The target is a CesT family type III secretion system chaperone from Hahella.

Target sequence: MHTYNQFESLLFRFCQRHQIAMIRPDANLHYVVYIDNLAVRCFSQSGSIYLQIDLEELPGAGPEHTQTGKHLMQQSLLDSLQTSSVVALDQQNRVILFQTLPLDDCQLHDLETAMETLANQAEAYGGILGS

Starting binder sequence: SKEQEEMKKFAKGFLAQLVKNFKSGKINEEKAYKLVRSQVDFIEDELNDEDFEEILEYYIKTVKEEIGIEEIAKMLEEIYEKKFLN

Folding the sequences together gives this model.
Amino acid sequence: MHTYNQFESLLFRFCQRHQIAMIRPDANLHYVVYIDNLAVRCFSQSGSIYLQIDLEELPGAGPEHTQTGKHLMQQSLLDSLQTSSVVALDQQNRVILFQTLPLDDCQLHDLETAMETLANQAEAYGGILGS
Amino acid sequence: SKEQEEMKKFAKGFLAQLVKNFKSGKINEEKAYKLVRSQVDFIEDELNDEDFEEILEYYIKTVKEEIGIEEIAKMLEEIYEKKFLN
């Protein structure tokens, strides 16, 4: 009998309900779940569930980098008022969209809502980065 | 330059709005941390070292005085120390 921890059980149920193939974690114990060709990185740490989408890098340098970066930071500040997700930059100027959920009280429908919200936001931010 | 002055103005305006949102309870500490970190990483790419140091000092002072989140202040001070004191 395989025993999943609470996070793994929740993620497995999500994948079963949505007919997503069984997931194996990477070396860092991160799971990847595909939603409409978006790779959502899912992991648990310190009592929270993290859902992360890696988007494109900001344009290289010059006016396009400046304008896109300002637009992205302004939009991130606005979106923080409406959602629990956050847009950030990593050390390689890769745009990261992520959301956290408390693990202890998280139900399947909470995870489903979070995934839908994150996917919709990834589409919107992808448009900003694709300009 | 004009571009540098515009970016400094943007950076200060961003923090002012973030502080307003935090004080009104619209964003929590975790969101504030992530937003400040992302903004600082962005403006570091956009500003020369002298202007970035000026803005980082402004961020440290404003965070300590206006929102008092120790984790954010510590993060900013660590960035400052790594880039300008070592």
């Amino acid at each position: 009998m395989h025993t999943y921890n609470q996070f793994e059980s929740l993620l497995f149920r999500f994948c079963q309900r949505h007919q997503i193939a069984m997931i194996r974690p990477d070396a860092n114990l991160h799971y990847v779940v595909y939603i409409d060709n978006l790779a959502v990185r899912c992991f648990s740490q310190s009592g929270s569930i993290y859902l992360q989408i890696d988007l494109e890098e900001l344009p290289g340098a010059g006016p396009e980098h400046t304008q896109t970066g300002k637009h992205l930071m302004q939009q991130s500040l606005l979106d923080s008022l409406q959602t629990s997700s956050v847009v950030a930059l990593d050390q390689q100027n890769r745009v990261i969209l992520f959301q956290t959920l408390p693990l202890d009280d998280c139900q399947l429908h909470d995870l489903e809502t979070a995934m839908e919200t994150l996917a919709n936001q990834a589409e919107a931010y992808g448009g900003i980065l694709g300009s | 330059s004009k571009e540098q002055e515009e970016m400094k103005k943007f950076a200060k305006g961003f923090l002012a709005q973030l502080v307003k949102n935090f004080k009104s309870g619209k964003i929590n500490e975790e969101k504030a941390y992530k937003l400040v970190r992302s903004q600082v990483d962005f403006i570091e790419d956009e500003l020369n070292d002298e202007d970035f140091e000026e803005i980082l000092e402004y961020y440290i002072k404003t965070v300590k005085e206006e929102i008092g989140i120790e984790e954010i202040a510590k993060m900013l001070e660590e960035i400052y120390e790594k880039k300008f004191l070592n």

Every structure, gain, loss and unchanged result described here is computed rather than measured.

The first trial makes N21D in the starting binder, our initial baseline. For this variant, predicted affinity falls sharply. Binder N21, in helix 1, rests against target L81, whereas the aspartate variant cannot be placed reliably on the target. A negative charge is probably costly beside this hydrophobic side chain, and N21 stays.

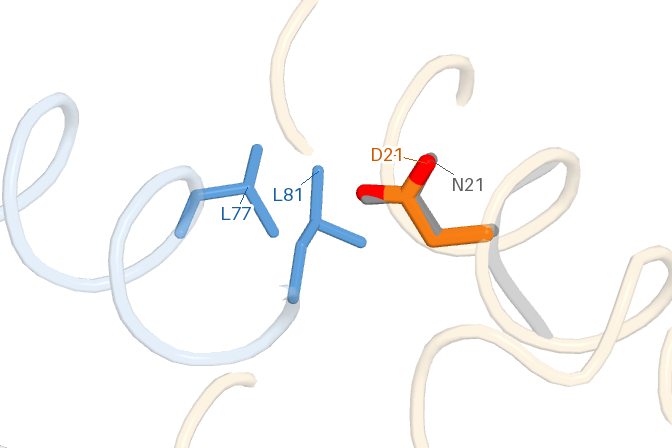
N21D overlaid on the baseline pose near target L77 and L81, with the old side chain gray, the new one orange and target residues blue. Here and below, any dashes link polar atoms that lie close in one sampled model; the text follows the consensus of the predictions, so the two can differ.

Due to F10M, the modelled interaction is undermined. The binder's F10 ring lies against target K70 and Q74, which methionine only grazes. Hydrogen bonds appear elsewhere, but binder L18 loses target L77, binder K34 loses target V86, and binder K31 gives up its bond to the backbone of target S80. The broad ring may help seat the whole binder, and it is kept.

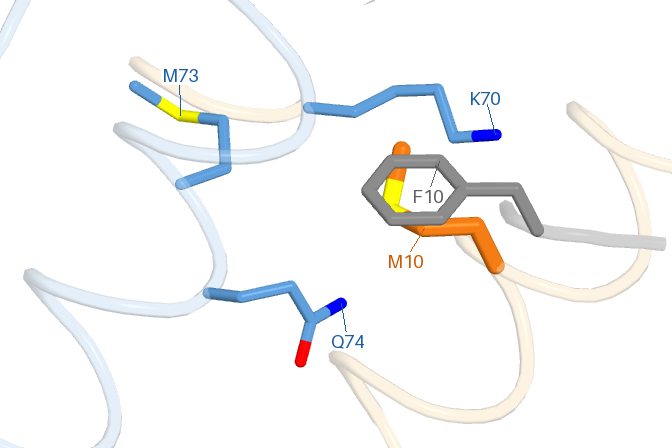
F10M beside target K70, M73 and Q74.

If the binder is given F10M+K34V+E46Y, it will likely bind much worse. In the baseline's helix 2, K34 leans on target V86 and F98, and E46 hydrogen-bonds to target H65 and T66. The variant yields no dependable binding mode and is dropped. F10M is unfavorable alone, but the shares of the other changes cannot be separated.

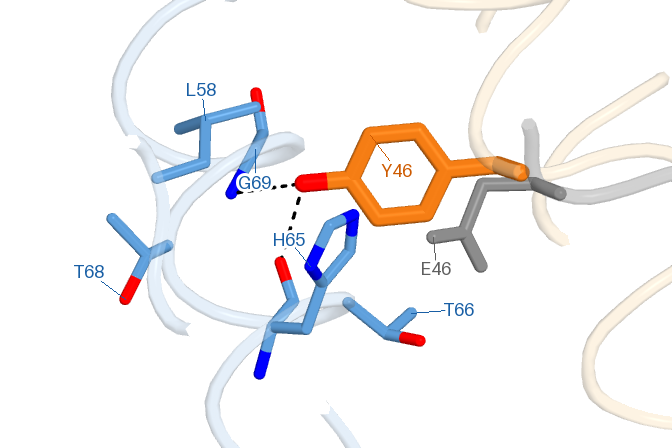
E46Y among target L58, H65, T66, T68 and G69.

For the K26Y variant, computed affinity drops far below the baseline. Binder K26 reaches from a loop to target L81, and with tyrosine there the binder's placement becomes uncertain. A rigid ring may not fit where lysine's flexible chain does, though no new contacts are available to confirm this. K26 remains.

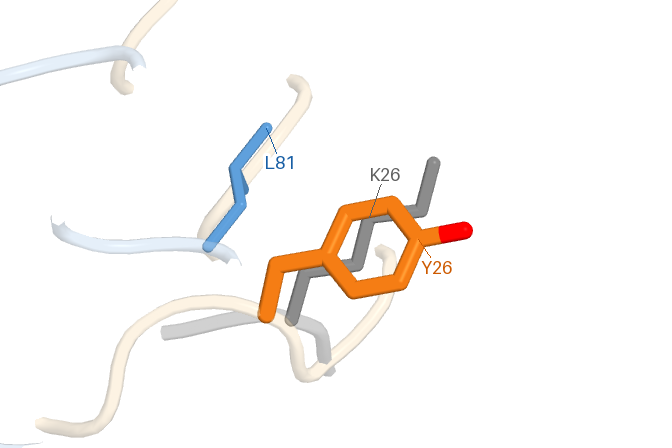
K26Y superimposed on the baseline pose, next to target L81.

With D45K, the predicted interaction is reinforced. Binder D45, in helix 2, hydrogen-bonds to target N93. Lysine keeps that partner and also bonds to the backbone of target D90, plausibly because it is longer and can donate to a carbonyl. Elsewhere, binder K34 gains a hydrogen bond to target T100, while binder K31 leaves target S84. D45K enters the baseline.

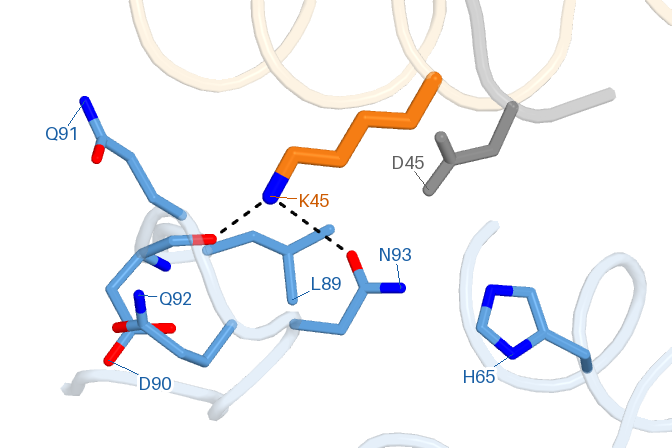
D45K with target H65, L89, D90, Q91, Q92 and N93.

Given F10Q+F14L+N21L, the binder is expected to bind far worse. All these positions lie in helix 1, where F10 meets target K70 and Q74, F14 covers target M73 and L77, and N21 touches target L81. No trustworthy arrangement emerges for the variant. Losing both rings may remove too much packing surface, but no single change can be blamed, and none is kept.

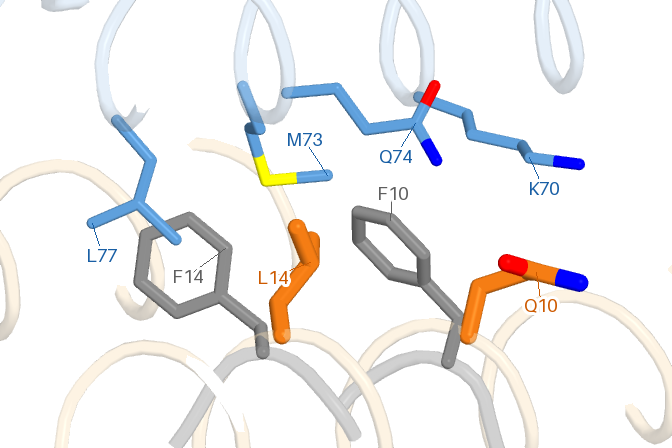
F14L and F10Q facing target K70, M73, Q74 and L77.

For M7I+K31E+Q39V, predicted affinity falls steeply. Binder M7 contacts target K70, binder Q39 skims target M73, and binder K31 hydrogen-bonds to the backbone of target S80 and T83. The variant has no clear position on the target. Glutamate cannot donate to backbone carbonyls as lysine does, which makes K31E a reasonable suspect, although it is not tested alone. The baseline stands.

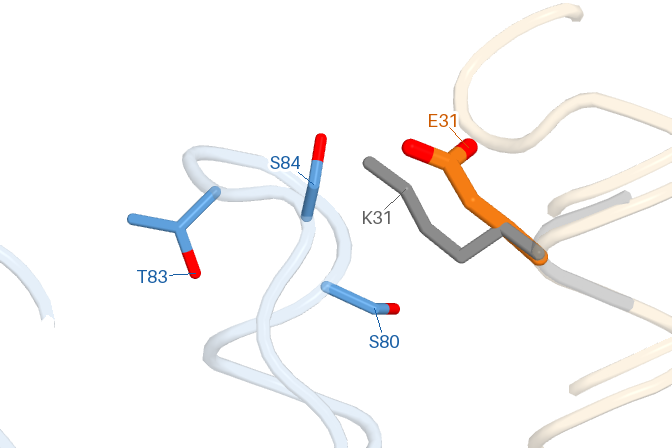
K31E laid over the baseline pose, with target S80, T83 and S84.

Due to E46L, the computed interaction is strengthened. Binder position 46 trades its hydrogen bonds to target H65 and T66 for packing against target H65 and G69. Other contacts shift too: binder F42 gains target L72 and binder M7 gains target M73, while binder L18 and L35 lose target L77. The glutamate's bonds may not have repaid the cost of drawing a charge out of water. E46L joins D45K in the baseline.

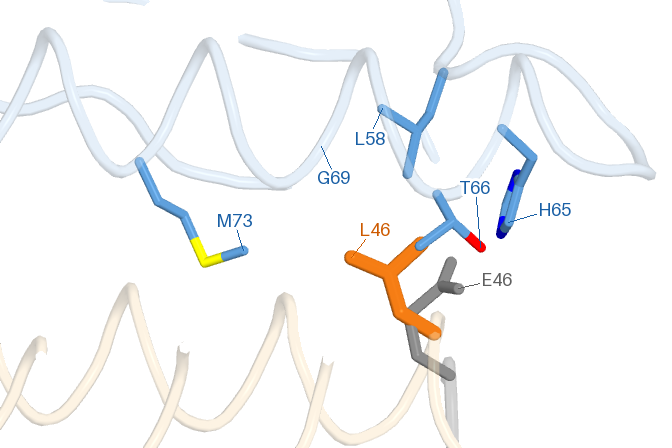
E46L near target L58, H65, T66, G69 and M73.

If the binder receives F42V, it is predicted to bind much more weakly. From helix 2, F42 fills a largely hydrophobic site formed by target L72, M73, V87, A88 and L89. Valine reaches only M73 and L89 on the target. Being nonpolar is apparently not enough here without the size to span the site, so F42 is retained.

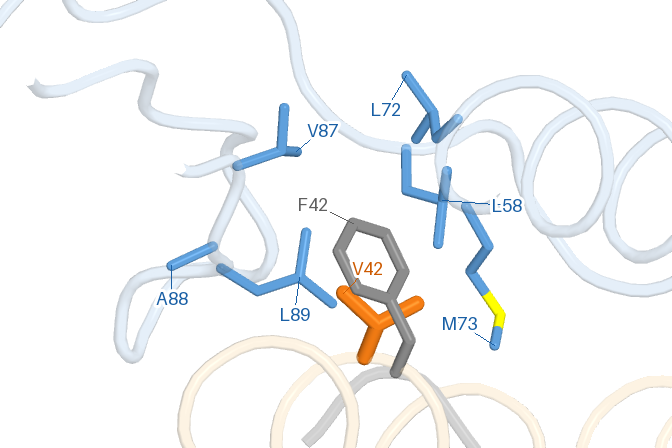
F42V surrounded by target L58, L72, M73, V87, A88 and L89.

For the L35V+Q39V+I43V variant, modelled affinity sinks well below the baseline. Binder L35 sits against target S80, but V35 only brushes target L77 and S80. Binder V39 meets target M73 more fully than glutamine does, position 43 stays marginal, and binder S38 loses target A88. The large loss may reflect both shorter reach and the poor helix-forming tendency of valine, repeated along helix 2. These changes are discarded.

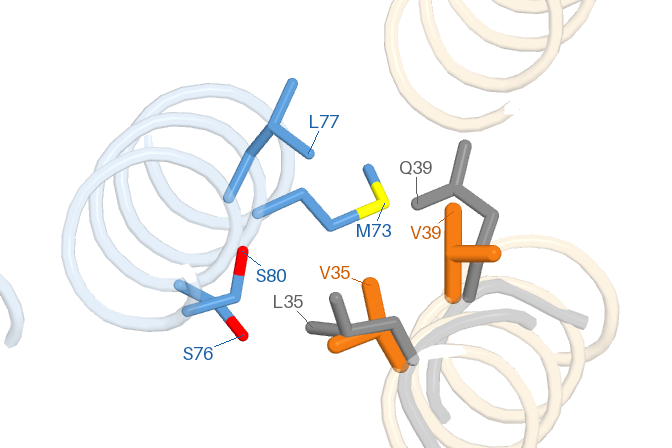
L35V and Q39V opposite target M73, S76, L77 and S80.

With M7Q+F10Q+S38V, the predicted interaction is badly undermined. Binder M7 and F10 together cover target T66, K70, M73 and Q74, while binder S38 hydrogen-bonds to the backbone of target V87 and tucks against target A88. The variant finds no convincing fit and is set aside. Making helix 1 more polar and removing the serine hydroxyl could each contribute.

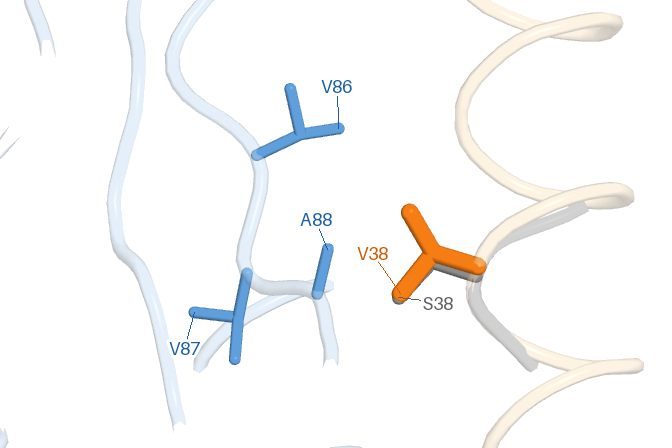
S38V alongside target V86, V87 and A88.

A binder carrying E6W+K34G+L46E will likely bind far worse. Binder E6 lies at the fringe of target Q67 and K70, binder K34 engages target V86 and T100, and binder L46 rests on target H65 and G69. The new complex is too uncertain to read. L46E undoes an earlier gain, and glycine removes a side chain and tends to loosen helices, but the tryptophan's effect is unknown. The baseline is unchanged.

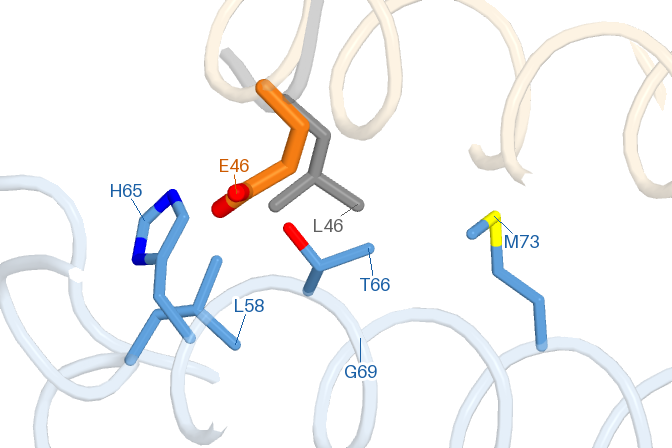
L46E overlaid on the baseline pose among target L58, H65, T66, G69 and M73.

For the F14Q variant, predicted affinity rises. Binder F14 lies over target M73 and L77, whereas glutamine settles against target Q74. Binder L18 regains target L77, binder K34 regains target F98, and binder I43 now meets target M73, although binder M7 loses that methionine. Removing a bulky ring may let neighboring side chains sit closer to the target. F14Q is carried forward with D45K and E46L.

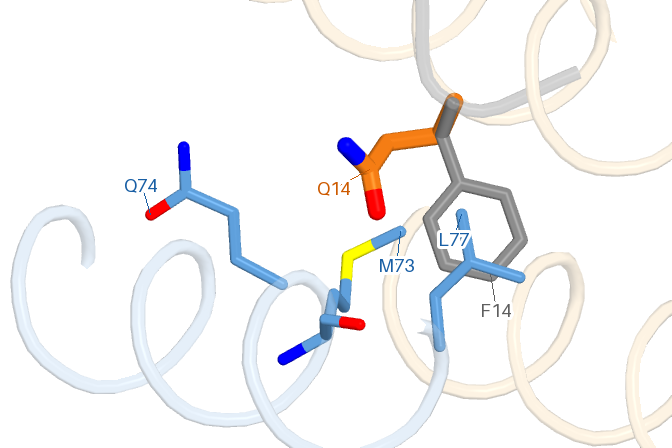
F14Q with target M73, Q74 and L77.

Under Q17M, the modelled interaction is essentially undisturbed. Glutamine and methionine at this helix 1 position both lie against target L77. Their similar length seems to provide much the same contact, with little reward for extra hydrophobicity. The baseline keeps Q17.

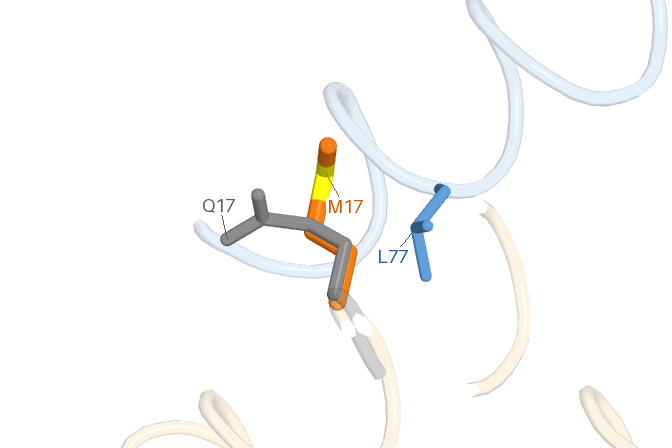
Q17M next to target L77.

If the binder is given D41Q+I43L+K45D, it is expected to bind better. Binder D41 hardly reaches target L89, but Q41 lies against it and hydrogen-bonds to its backbone. Binder L43 keeps the isoleucine's contact with target M73. At binder position 45, lysine had come to bond to target H65 through its own backbone, while aspartate bonds to target H65 and N93 with its side chain.

The new glutamine bond is an appealing explanation, but no change is isolated. Since D45K helped earlier, its reversal may either suit the altered surroundings or be outweighed by its companions. The whole set enters the baseline.

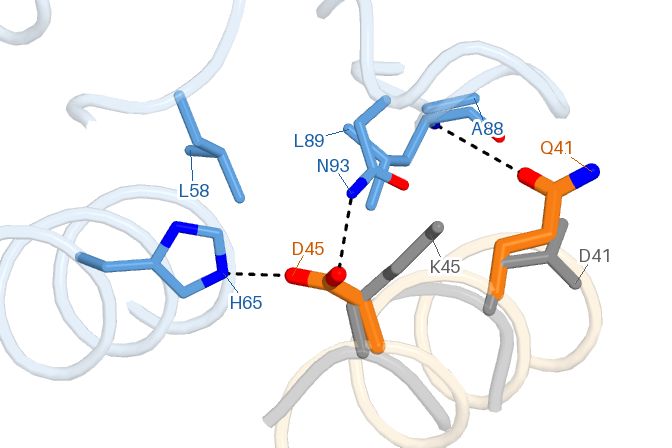
K45D and D41Q near target L58, H65, A88, L89 and N93.

For D45S, computed affinity stays about level. Serine preserves hydrogen bonds to target H65 and N93, and although it no longer leans on target L89, binder F42 picks up target L58 and binder L46 regains target H65. A negative charge therefore seems unnecessary here. With no clear gain, D45 stays.

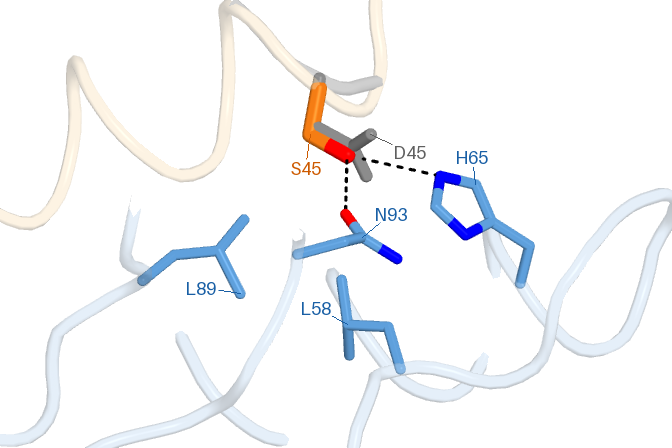
D45S among target L58, H65, L89 and N93.

L43V leaves the predicted interaction much as it is. The shorter valine nearly withdraws from target M73, while binder F42 gains target G69, binder L46 gains target H65, and binder M7 loses target T66. Either the packing from position 43 matters little or these shifts offset its loss. L43 remains in the baseline.

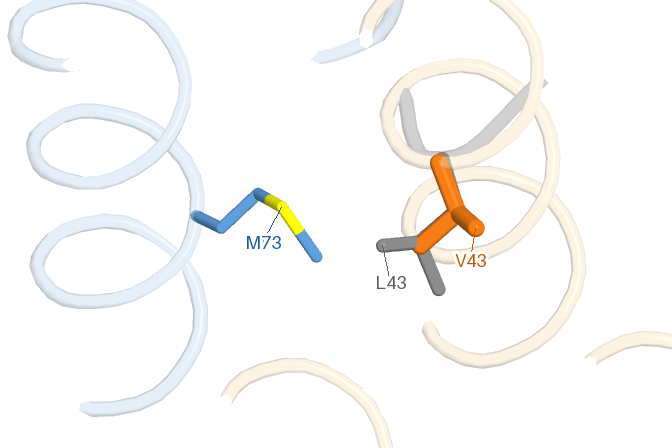
L43V beside target M73.

Given N21W, the binder will likely bind about as well as the baseline. Tryptophan extends the contact from target L81 to target L77 and L78 as well, while binder M7 loses target T66. The contacts do not explain why the broader coverage brings no benefit. It does suggest that the trouble with N21D is charge, since a much larger residue fits. N21 is kept.

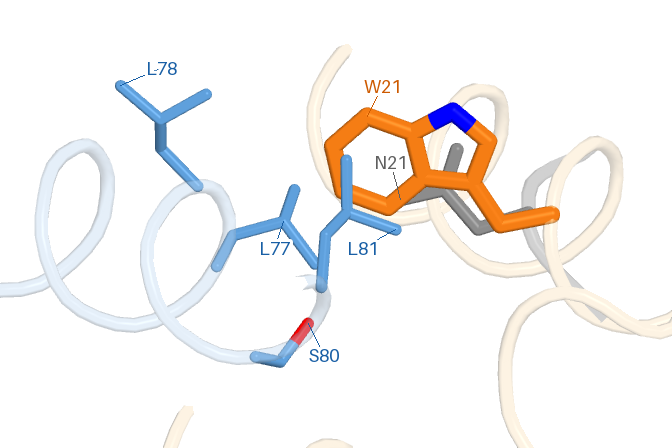
N21W with target L77, L78, S80 and L81.

The best design overall is the starting binder with F14Q+D41Q+I43L+E46L, position 45 having returned to aspartate. It is predicted to bind far better than the start, and its interface is modelled with confidence.

Final binder sequence: SKEQEEMKKFAKGQLAQLVKNFKSGKINEEKAYKLVRSQVQFLEDLLNDEDFEEILEYYIKTVKEEIGIEEIAKMLEEIYEKKFLN

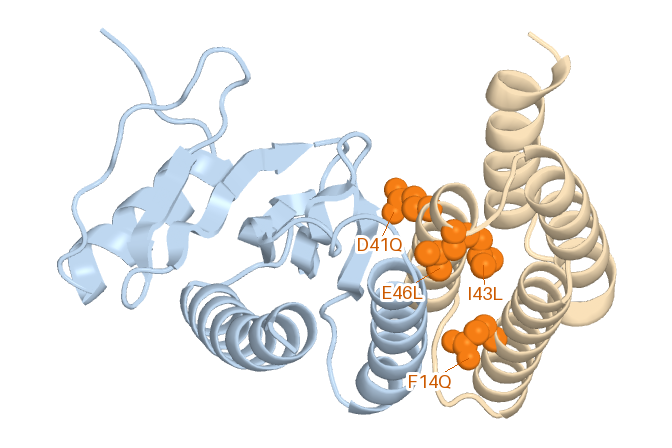
The whole final complex, with the target pale blue, the binder pale orange and the side chains that differ from the start as orange spheres.

The predictions favor a binder that covers the hydrophobic surface around target M73 and anchors itself with hydrogen bonds to the nearby target backbone. The clearest packing preferences are for aromatic rings at binder position 42, spanning target L72, M73 and the V87 to L89 strand, and at binder position 10, against target K70, M73 and Q74. Binder position 46 does better with leucine than glutamate beside target G69. More hydrophobic bulk is not always favored, however, as binder position 14 prefers glutamine to phenylalanine.

In the best model, binder K31, S38 and Q41 bond to the target backbone and binder K34 bonds to target T100. Side chains able to donate hydrogen bonds look suitable at these positions, though each is varied only alongside others. Binder position 45 accommodates several polar residues that reach target N93, while position 17 tolerates methionine, 43 valine and 21 tryptophan.

The predictions argue against aspartate at binder position 21, tyrosine at 26, and replacing the rings at 10 or 42 with smaller side chains. Less directly, they also discourage reversing the charge at binder position 31 and putting glycine or several valines on the contacting face of helix 2.